# Substitutions in a nanobody facing an eL8/eL30/eS12/Gadd45 domain

The target is a ribosomal protein eL8/eL30/eS12/Gadd45 domain-containing protein.

Target sequence: MNLQNLGLLKKAGKIIVGRKAIKYKKKKIKLIILARDLSYRSRRDIQLFAEKNGIDIIIGPTMSEIGEALGSRPVGIIGVCGPYHSLILRK

Starting nanobody, with residues in both chains numbered sequentially: QVQLQESGGGLVQAGGSLRLSCAASGRTDEIFSTGWFRQAPGKEREFVAAIDFNLGTTNYADSVKGRFTISRDNAKNTVYLQMNSLKPEDTAVYYCAAQVTWSTRGRFDYWGQGTQVTVSS

Co-folded model of the target and the binder:
Amino acid sequence: MNLQNLGLLKKAGKIIVGRKAIKYKKKKIKLIILARDLSYRSRRDIQLFAEKNGIDIIIGPTMSEIGEALGSRPVGIIGVCGPYHSLILRK
Amino acid sequence: QVQLQESGGGLVQAGGSLRLSCAASGRTDEIFSTGWFRQAPGKEREFVAAIDFNLGTTNYADSVKGRFTISRDNAKNTVYLQMNSLKPEDTAVYYCAAQVTWSTRGRFDYWGQGTQVTVSS
Repeated sequence: MNLQNLGLLKKAGKIIVGRKAIKYKKKKIKLIILARDLSYRSRRDIQLFAEKNGIDIIIGPTMSEIGEALGSRPVGIIGVCGPYHSLILRK
Repeated sequence: QVQLQESGGGLVQAGGSLRLSCAASGRTDEIFSTGWFRQAPGKEREFVAAIDFNLGTTNYADSVKGRFTISRDNAKNTVYLQMNSLKPEDTAVYYCAAQVTWSTRGRFDYWGQGTQVTVSS
């Protein structure tokens, strides 16, 4: 995942941080990113939420790495509003 | 990156059994689901079975229900397809596939190279 572009999307107001905010703003979210060190139970809970709402999920880097890219404390769950091609380096 | 390698294919008589293995390597902690697909000559690739790693659910094509069982060994990053009561129409190249972008559409992002299963009458 491109962490520099994650920071740019945050500055553009396109990043939603945390489970509570994601659930509140669910209609704006196109992608959920889960930290790779997020617990199994949290992954399952978010997967069930995403299934109900038609939201895609990927696994990103660690909570600390996500937090650093956003200029914040460690973050386990973030939502992306709008197109997310710039975040995904898939071949 | 995820790499997948199938094994366990071969020639078997109708009514027999085979167990296919799908070994994953690379960023295996990003995998949400592993599935099996098959493709017979001149036919489109078709879904066979899948297992969701976090939800624990399994899904099967109607043509294999009751005969095939998908299972996972988490410690070895390996998914198995136990194929019992094999029929000539099960003859195909079997592919394992991994989903790293979880989606309700069931798209699979990484694919193995396939293993041949041939069921003789």

The structures described here are computed models, and each verdict comes from predicted interface quality, not from a measurement of binding.

1. The first mutant combines aspartate 29 to glycine in CDR1 with serine 103 to threonine in CDR3. Predicted affinity falls sharply, so the parent sequence stays as it is. In the parent, the binder's Asp29 forms a salt bridge with the target's Arg36, and its backbone hydrogen-bonds to the target's Arg43. Ser103 only grazes the target's Asp56. The mutant's model is too uncertain to show new contacts. Glycine has no charge to offer Arg36, which probably contributes, though the pair was not separated.

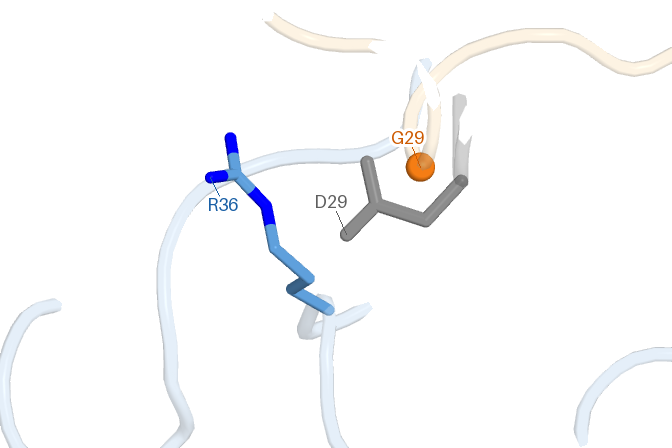
Aspartate 29 to glycine, with the old side chain in gray, the new one in orange and the target's Arg36 in blue. In every panel, a dashed line is a polar contact in that particular model; only those that persist from model to model count as bonds in the text.

2. Next comes a single substitution in CDR2, aspartate 52 to asparagine. It is computed to be unfavorable, and the parent sequence is kept. The binder's Asp52 hydrogen-bonds to the target's Gln47, and in the model Asn52 does the same. The listed contacts therefore don't explain the loss.

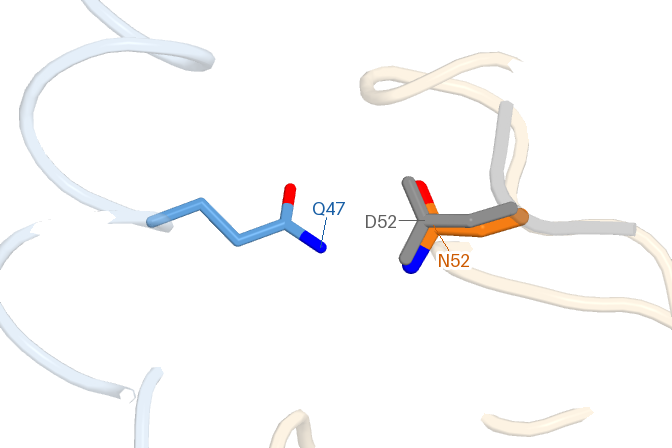
Aspartate 52 to asparagine, beside the target's Gln47.

3. This mutant pairs two CDR3 substitutions, tryptophan 102 to lysine and aspartate 109 to tryptophan. The modelled interface deteriorates badly, and neither change is carried forward. The parent's Trp102 packs against the target's Gln47, Ala50, Glu51 and Ile57, and also shares a backbone-to-backbone hydrogen bond with Ile57. Asp109 sits at the edge, just reaching the target's Arg90. No dependable contacts can be read for the mutant. Lysine lacks tryptophan's broad aromatic surface, a likely part of the problem, but the new Trp109 may also matter.

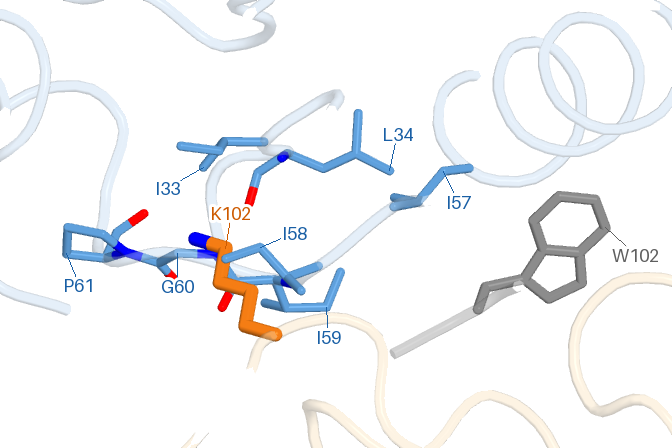
Tryptophan 102 to lysine, laid onto the earlier design's pose, near the target's Leu34, Ile57 and Ile58.

4. Three substitutions arrive together: phenylalanine 32 to isoleucine in CDR1, and threonine 101 to isoleucine and arginine 107 to glutamate in CDR3. The predicted effect is close to neutral, and the parent sequence remains in place. The binder shifts on the target. Where Phe32 packed on the target's Gln47, Ile57, Ile58 and Ile59, Ile32 packs on Arg36 and Ile59. Thr101 gives up its packing on Ile58 and its hydrogen bond to Arg90, while Ile101 reaches Gly60 and Pro61. Residue 107 has no steady contact either way. New contacts may offset the lost ones, including backbone hydrogen bonds from the binder's Asp29 and Ile31 to Arg36.

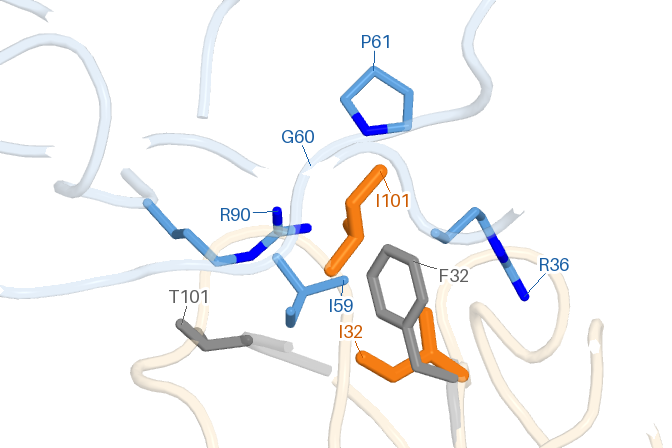
Threonine 101 to isoleucine and phenylalanine 32 to isoleucine, with the old binder laid onto the new pose, near the target's Arg36, Ile59, Gly60, Pro61 and Arg90.

5. Phenylalanine 32 to leucine is now tried alone. Predicted affinity drops steeply, and the parent keeps its phenylalanine. Phe32 lies across the target's Gln47, Ile57, Ile58 and Ile59, but the model of the leucine version is too unsure to show what replaces that packing. Leucine is also hydrophobic, so polarity is not the issue, and the contacts leave the size of the loss unexplained.

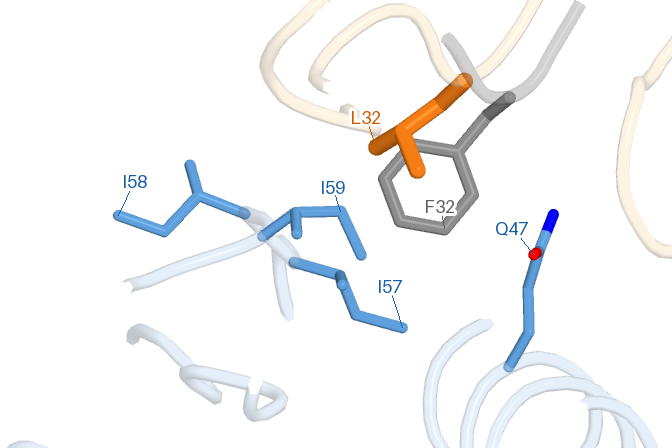
Phenylalanine 32 to leucine, beside the target's Gln47, Ile57, Ile58 and Ile59.

6. Phenylalanine 32 to leucine returns with leucine 55 to serine in CDR2 and aspartate 109 to tyrosine in CDR3. Together they are computed to be strongly unfavorable, and all three are dropped. The parent's Leu55 packs on the target's Gln47 and Leu48, and Asp109 lies near Arg90. No reliable interface emerges for the mutant. Serine is smaller and more polar than leucine, so it probably packs less well, yet leucine 32 alone had already done heavy damage.

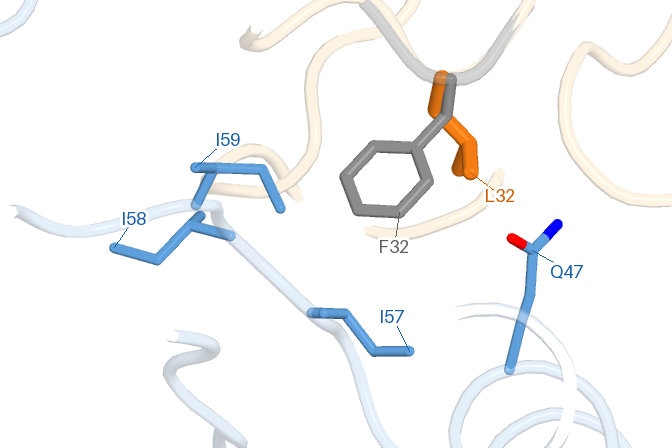
Phenylalanine 32 to leucine, laid onto the earlier design's pose, near the target's Gln47, Ile57, Ile58 and Ile59.

7. Two neighbors in CDR2 change here: asparagine 54 to histidine and leucine 55 to isoleucine. The predicted effect is strongly negative, leaving the parent sequence intact. Asn54 is a busy residue: its backbone hydrogen-bonds to the target's Tyr40, it packs on that tyrosine, and its side chain hydrogen-bonds to Gln47. Leu55 packs on Gln47 and Leu48. The mutant's contacts cannot be read with any assurance. Histidine's larger ring may fit poorly in asparagine's place, but this pair cannot settle it.

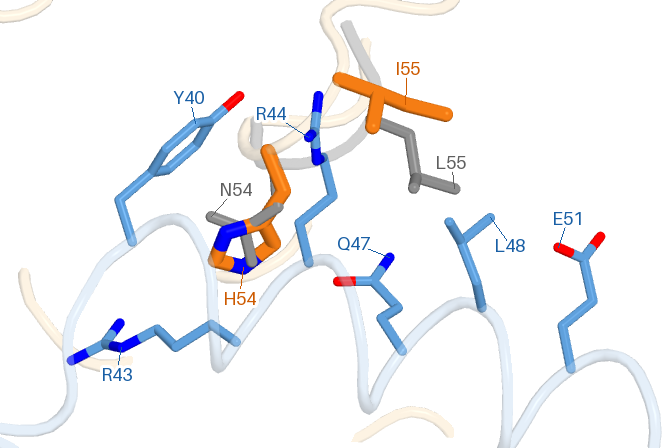
Asparagine 54 to histidine and leucine 55 to isoleucine, laid onto the earlier design's pose, near the target's Tyr40, Arg44, Gln47 and Leu48.

8. Aspartate 52 to histidine in CDR2 is combined with threonine 101 to aspartate in CDR3. The modelled interface deteriorates severely, and the parent sequence stands. Asp52 hydrogen-bonds to the target's Gln47, while Thr101 packs on Ile58 and hydrogen-bonds to Arg90. The mutant yields no trustworthy contacts. A charged aspartate is probably a poor partner for the hydrophobic Ile58, though histidine 52 could share the blame.

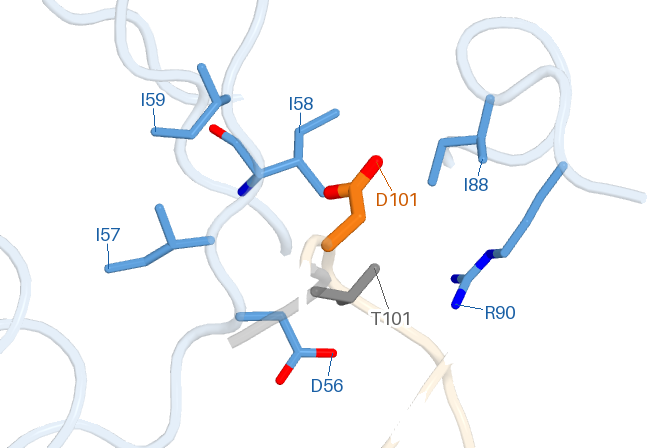
Threonine 101 to aspartate, laid onto the earlier design's pose, near the target's Asp56, Ile58 and Arg90.

9. Phenylalanine 53 to glutamate in CDR2 and serine 103 to aspartate in CDR3 each add a negative charge. Predicted affinity falls heavily, and both are set aside. In the parent, Phe53 makes only light contact with the target's Tyr40, and Ser103 only light contact with Asp56. The mutant's interface is unresolved. Aspartate 103 would place like charge near the target's Asp56, so repulsion is a plausible contributor.

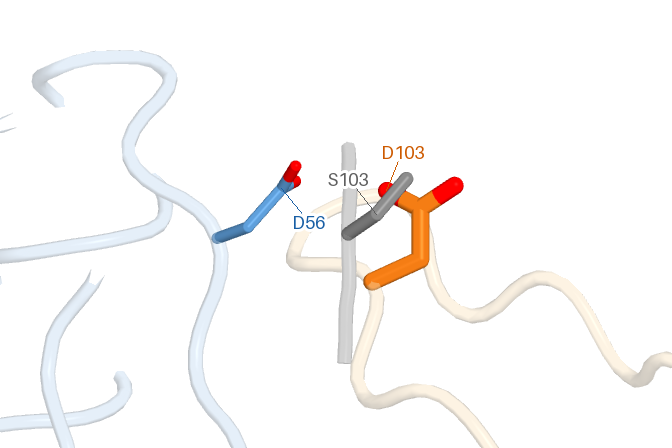
Serine 103 to aspartate, beside the target's Asp56.

10. Three adjacent CDR2 positions change: aspartate 52 to alanine, phenylalanine 53 to threonine and asparagine 54 to histidine. The result is computed to be unfavorable, and the parent sequence holds. Asp52 and Asn54 both hydrogen-bond to the target's Gln47, and Asn54 also engages Tyr40, which Phe53 brushes. What the mutant does instead is unclear from its model. Alanine's side chain cannot hydrogen-bond, which may cost some of the hold on Gln47, but the three effects are entangled.

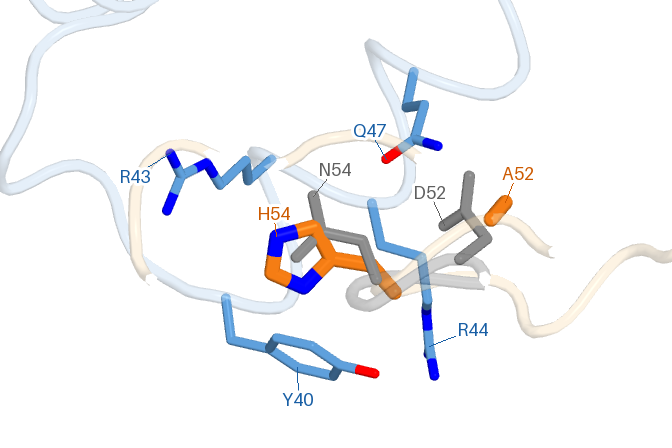
Asparagine 54 to histidine and aspartate 52 to alanine, near the target's Tyr40, Arg43, Arg44 and Gln47.

11. Asparagine 54 to serine tests that position by itself. The predicted effect is negative, so asparagine stays. The parent residue packs on the target's Tyr40, receives support from a backbone hydrogen bond there, and hydrogen-bonds to Gln47. The serine model is not firm enough to show which of these survive. Serine is polar but shorter, and the likely inference is that it cannot cover the same ground.

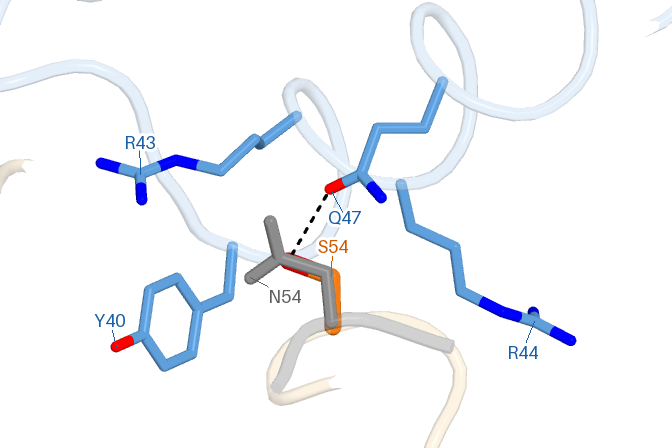
Asparagine 54 to serine, near the target's Tyr40, Arg43, Arg44 and Gln47.

12. This mutant joins aspartate 52 to asparagine in CDR2 with threonine 101 to isoleucine and serine 103 to asparagine in CDR3. The modelled interface improves greatly, and all three substitutions enter the parent sequence. The binder shifts again. Asn52 now only skims the target's Gln47, and Asn103 touches Asp56 as lightly as Ser103 did. Ile101 loses threonine's hydrogen bond to Arg90 but packs on Asp56, Ile58 and Leu89. Elsewhere, the binder's Arg105 gains a salt bridge with Asp56. That pairing of opposite charges probably helps, but credit cannot be divided among the three changes.

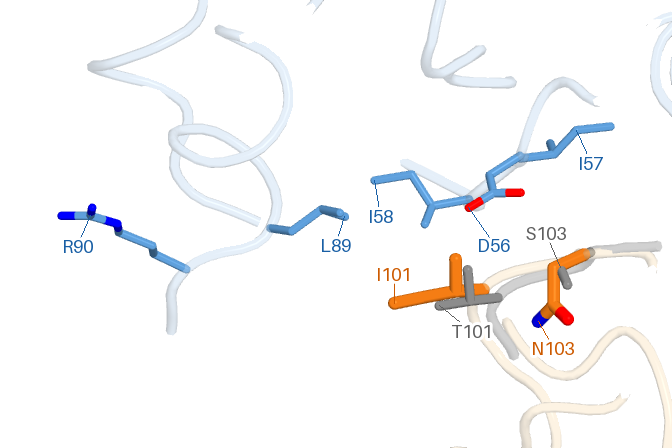
Threonine 101 to isoleucine and serine 103 to asparagine, near the target's Asp56, Ile58, Leu89 and Arg90.

13. On the new parent, phenylalanine 32 to isoleucine is tried alone. It is computed to be favorable and is carried forward. Ile32 keeps the packing on the target's Ile57, Ile58 and Ile59 and releases Gln47, on which the binder's Asn52 now packs. Trp102 gains Ala50, while Glu30 loses its packing on Ile59 and Thr104 its packing on Glu51. A compact hydrophobic side chain evidently can serve this isoleucine-rich patch in the model, although that does not explain why leucine did so poorly on the earlier parent.

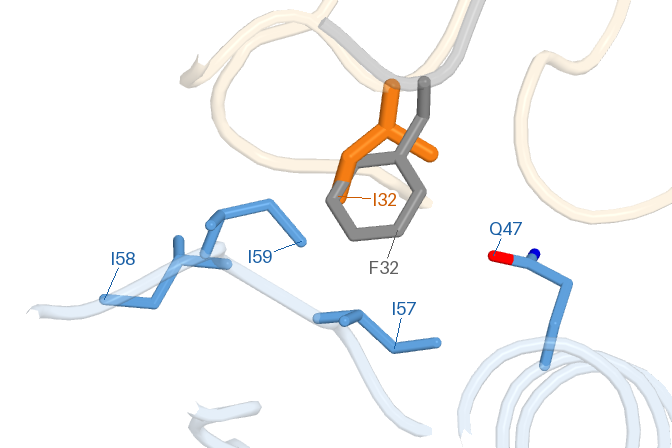
Phenylalanine 32 to isoleucine, beside the target's Gln47, Ile57, Ile58 and Ile59.

14. Asparagine 103 to glycine follows, in CDR3. Predicted affinity plunges, and asparagine 103 is retained. The parent residue makes only slight contact with the target's Asp56, and the glycine model offers no clear replacement. So faint a contact does not account for so large a loss.

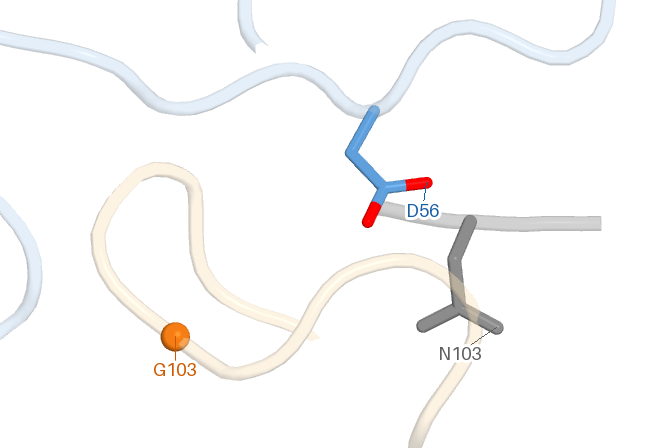
Asparagine 103 to glycine, laid onto the earlier design's pose, near the target's Asp56.

15. Leucine 55 to isoleucine now appears without a companion. The predicted effect is essentially nil, and the parent keeps leucine. Both side chains pack on the target's Arg44, Gln47 and Leu48. They are equal in size and both hydrophobic, which probably explains the tie.

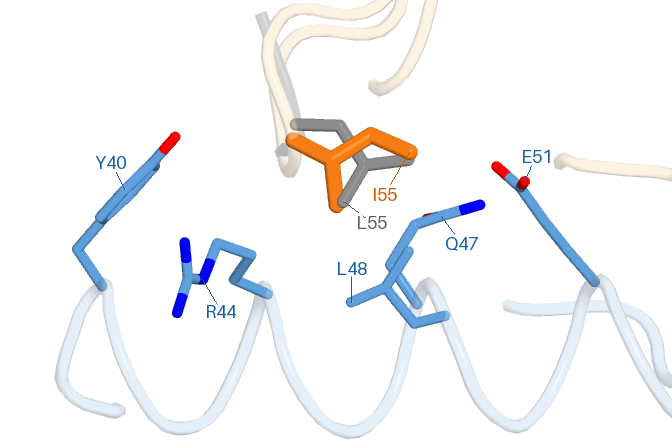
Leucine 55 to isoleucine, near the target's Arg44, Gln47 and Leu48.

16. Two CDR3 substitutions come together, arginine 107 to glutamate and phenylalanine 108 to tyrosine. Predicted affinity rises, and both join the parent sequence. Neither position steadily touches the target before or after. The only listed difference is that the binder's Ile101 packs on the target's Ile88 instead of Leu89. The contacts do not explain the gain, nor show which substitution matters.

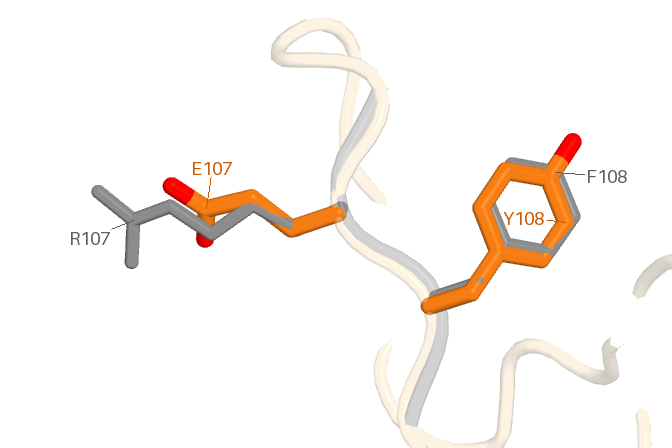
Arginine 107 to glutamate and phenylalanine 108 to tyrosine, with no target residue close enough to be drawn.

17. Arginine 27 to phenylalanine in CDR1 is joined by asparagine 54 to aspartate and leucine 55 to phenylalanine in CDR2. The modelled interface deteriorates dramatically, and the parent sequence is unchanged. Residue 27 has no steady contact in either version. Asp54 gains a salt bridge with the target's Arg43 and packs on Ile59, but asparagine's hydrogen bonds to Tyr40 and Gln47 disappear. Phe55 packs on Arg43 and Gln47, losing Arg44 and Leu48, though its backbone hydrogen-bonds to Tyr40. The binder's Glu30 also loses its salt bridge with Arg36. The new salt bridge apparently does not make up for these losses.

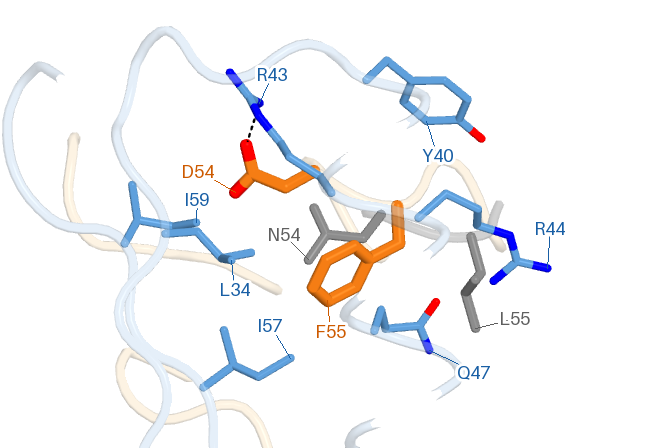
Leucine 55 to phenylalanine and asparagine 54 to aspartate, near the target's Tyr40, Arg43, Arg44, Gln47 and Ile59.

18. Isoleucine 101 to threonine restores the starting residue at this CDR3 position. The predicted effect is about neutral, and the parent retains isoleucine. Ile101 packs on the target's Ile58 and Ile88, while Thr101 keeps only Ile58. The Ile88 contact therefore seems to add little here.

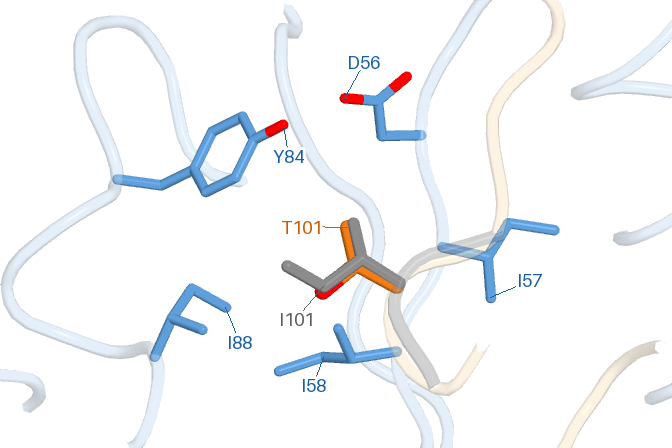
Isoleucine 101 to threonine, near the target's Ile58 and Ile88.

The overall best design is the parent that emerged from the sixteenth mutant, predicted to be far better than the starting nanobody: QVQLQESGGGLVQAGGSLRLSCAASGRTDEIISTGWFRQAPGKEREFVAAINFNLGTTNYADSVKGRFTISRDNAKNTVYLQMNSLKPEDTAVYYCAAQVIWNTRGEYDYWGQGTQVTVSS

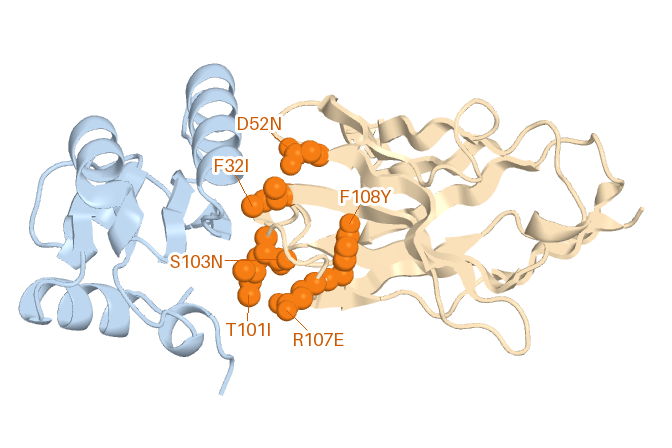
The whole final complex, with the target in pale blue, the binder in pale orange and the side chains that differ from the start as orange spheres.

What does this target want from a binder? The predictions favor a hydrophobic center with polar and charged contacts around it. Position 32 faces the target's Ile57, Ile58 and Ile59. Isoleucine is preferred to phenylalanine there on the improved parent, while leucine is best avoided on the evidence from the original one. Trp102 covers Gln47, Ala50, Glu51 and Ile57, and its one replacement, lysine, failed alongside another change.

In CDR2, asparagine is the safest choice at 54, contacting Tyr40 and Gln47: serine alone is worse, and histidine and aspartate appear only in losing combinations. Position 55 accepts leucine or isoleucine, whereas serine and phenylalanine remain doubtful because they were tested in groups. Position 52 depends on context, since asparagine hurts alone at the start yet belongs to the strongest combination.

In CDR3, 101 tolerates isoleucine or threonine, while aspartate is suspect. Asparagine 103 is clearly favored over glycine despite its faint contact. Charge should complement the target: acidic Asp29 and Glu30 face Arg36, and basic Arg105 faces Asp56. Of these, only Asp29 was replaced, and never alone, so keeping all three is a sensible expectation, not a tested rule.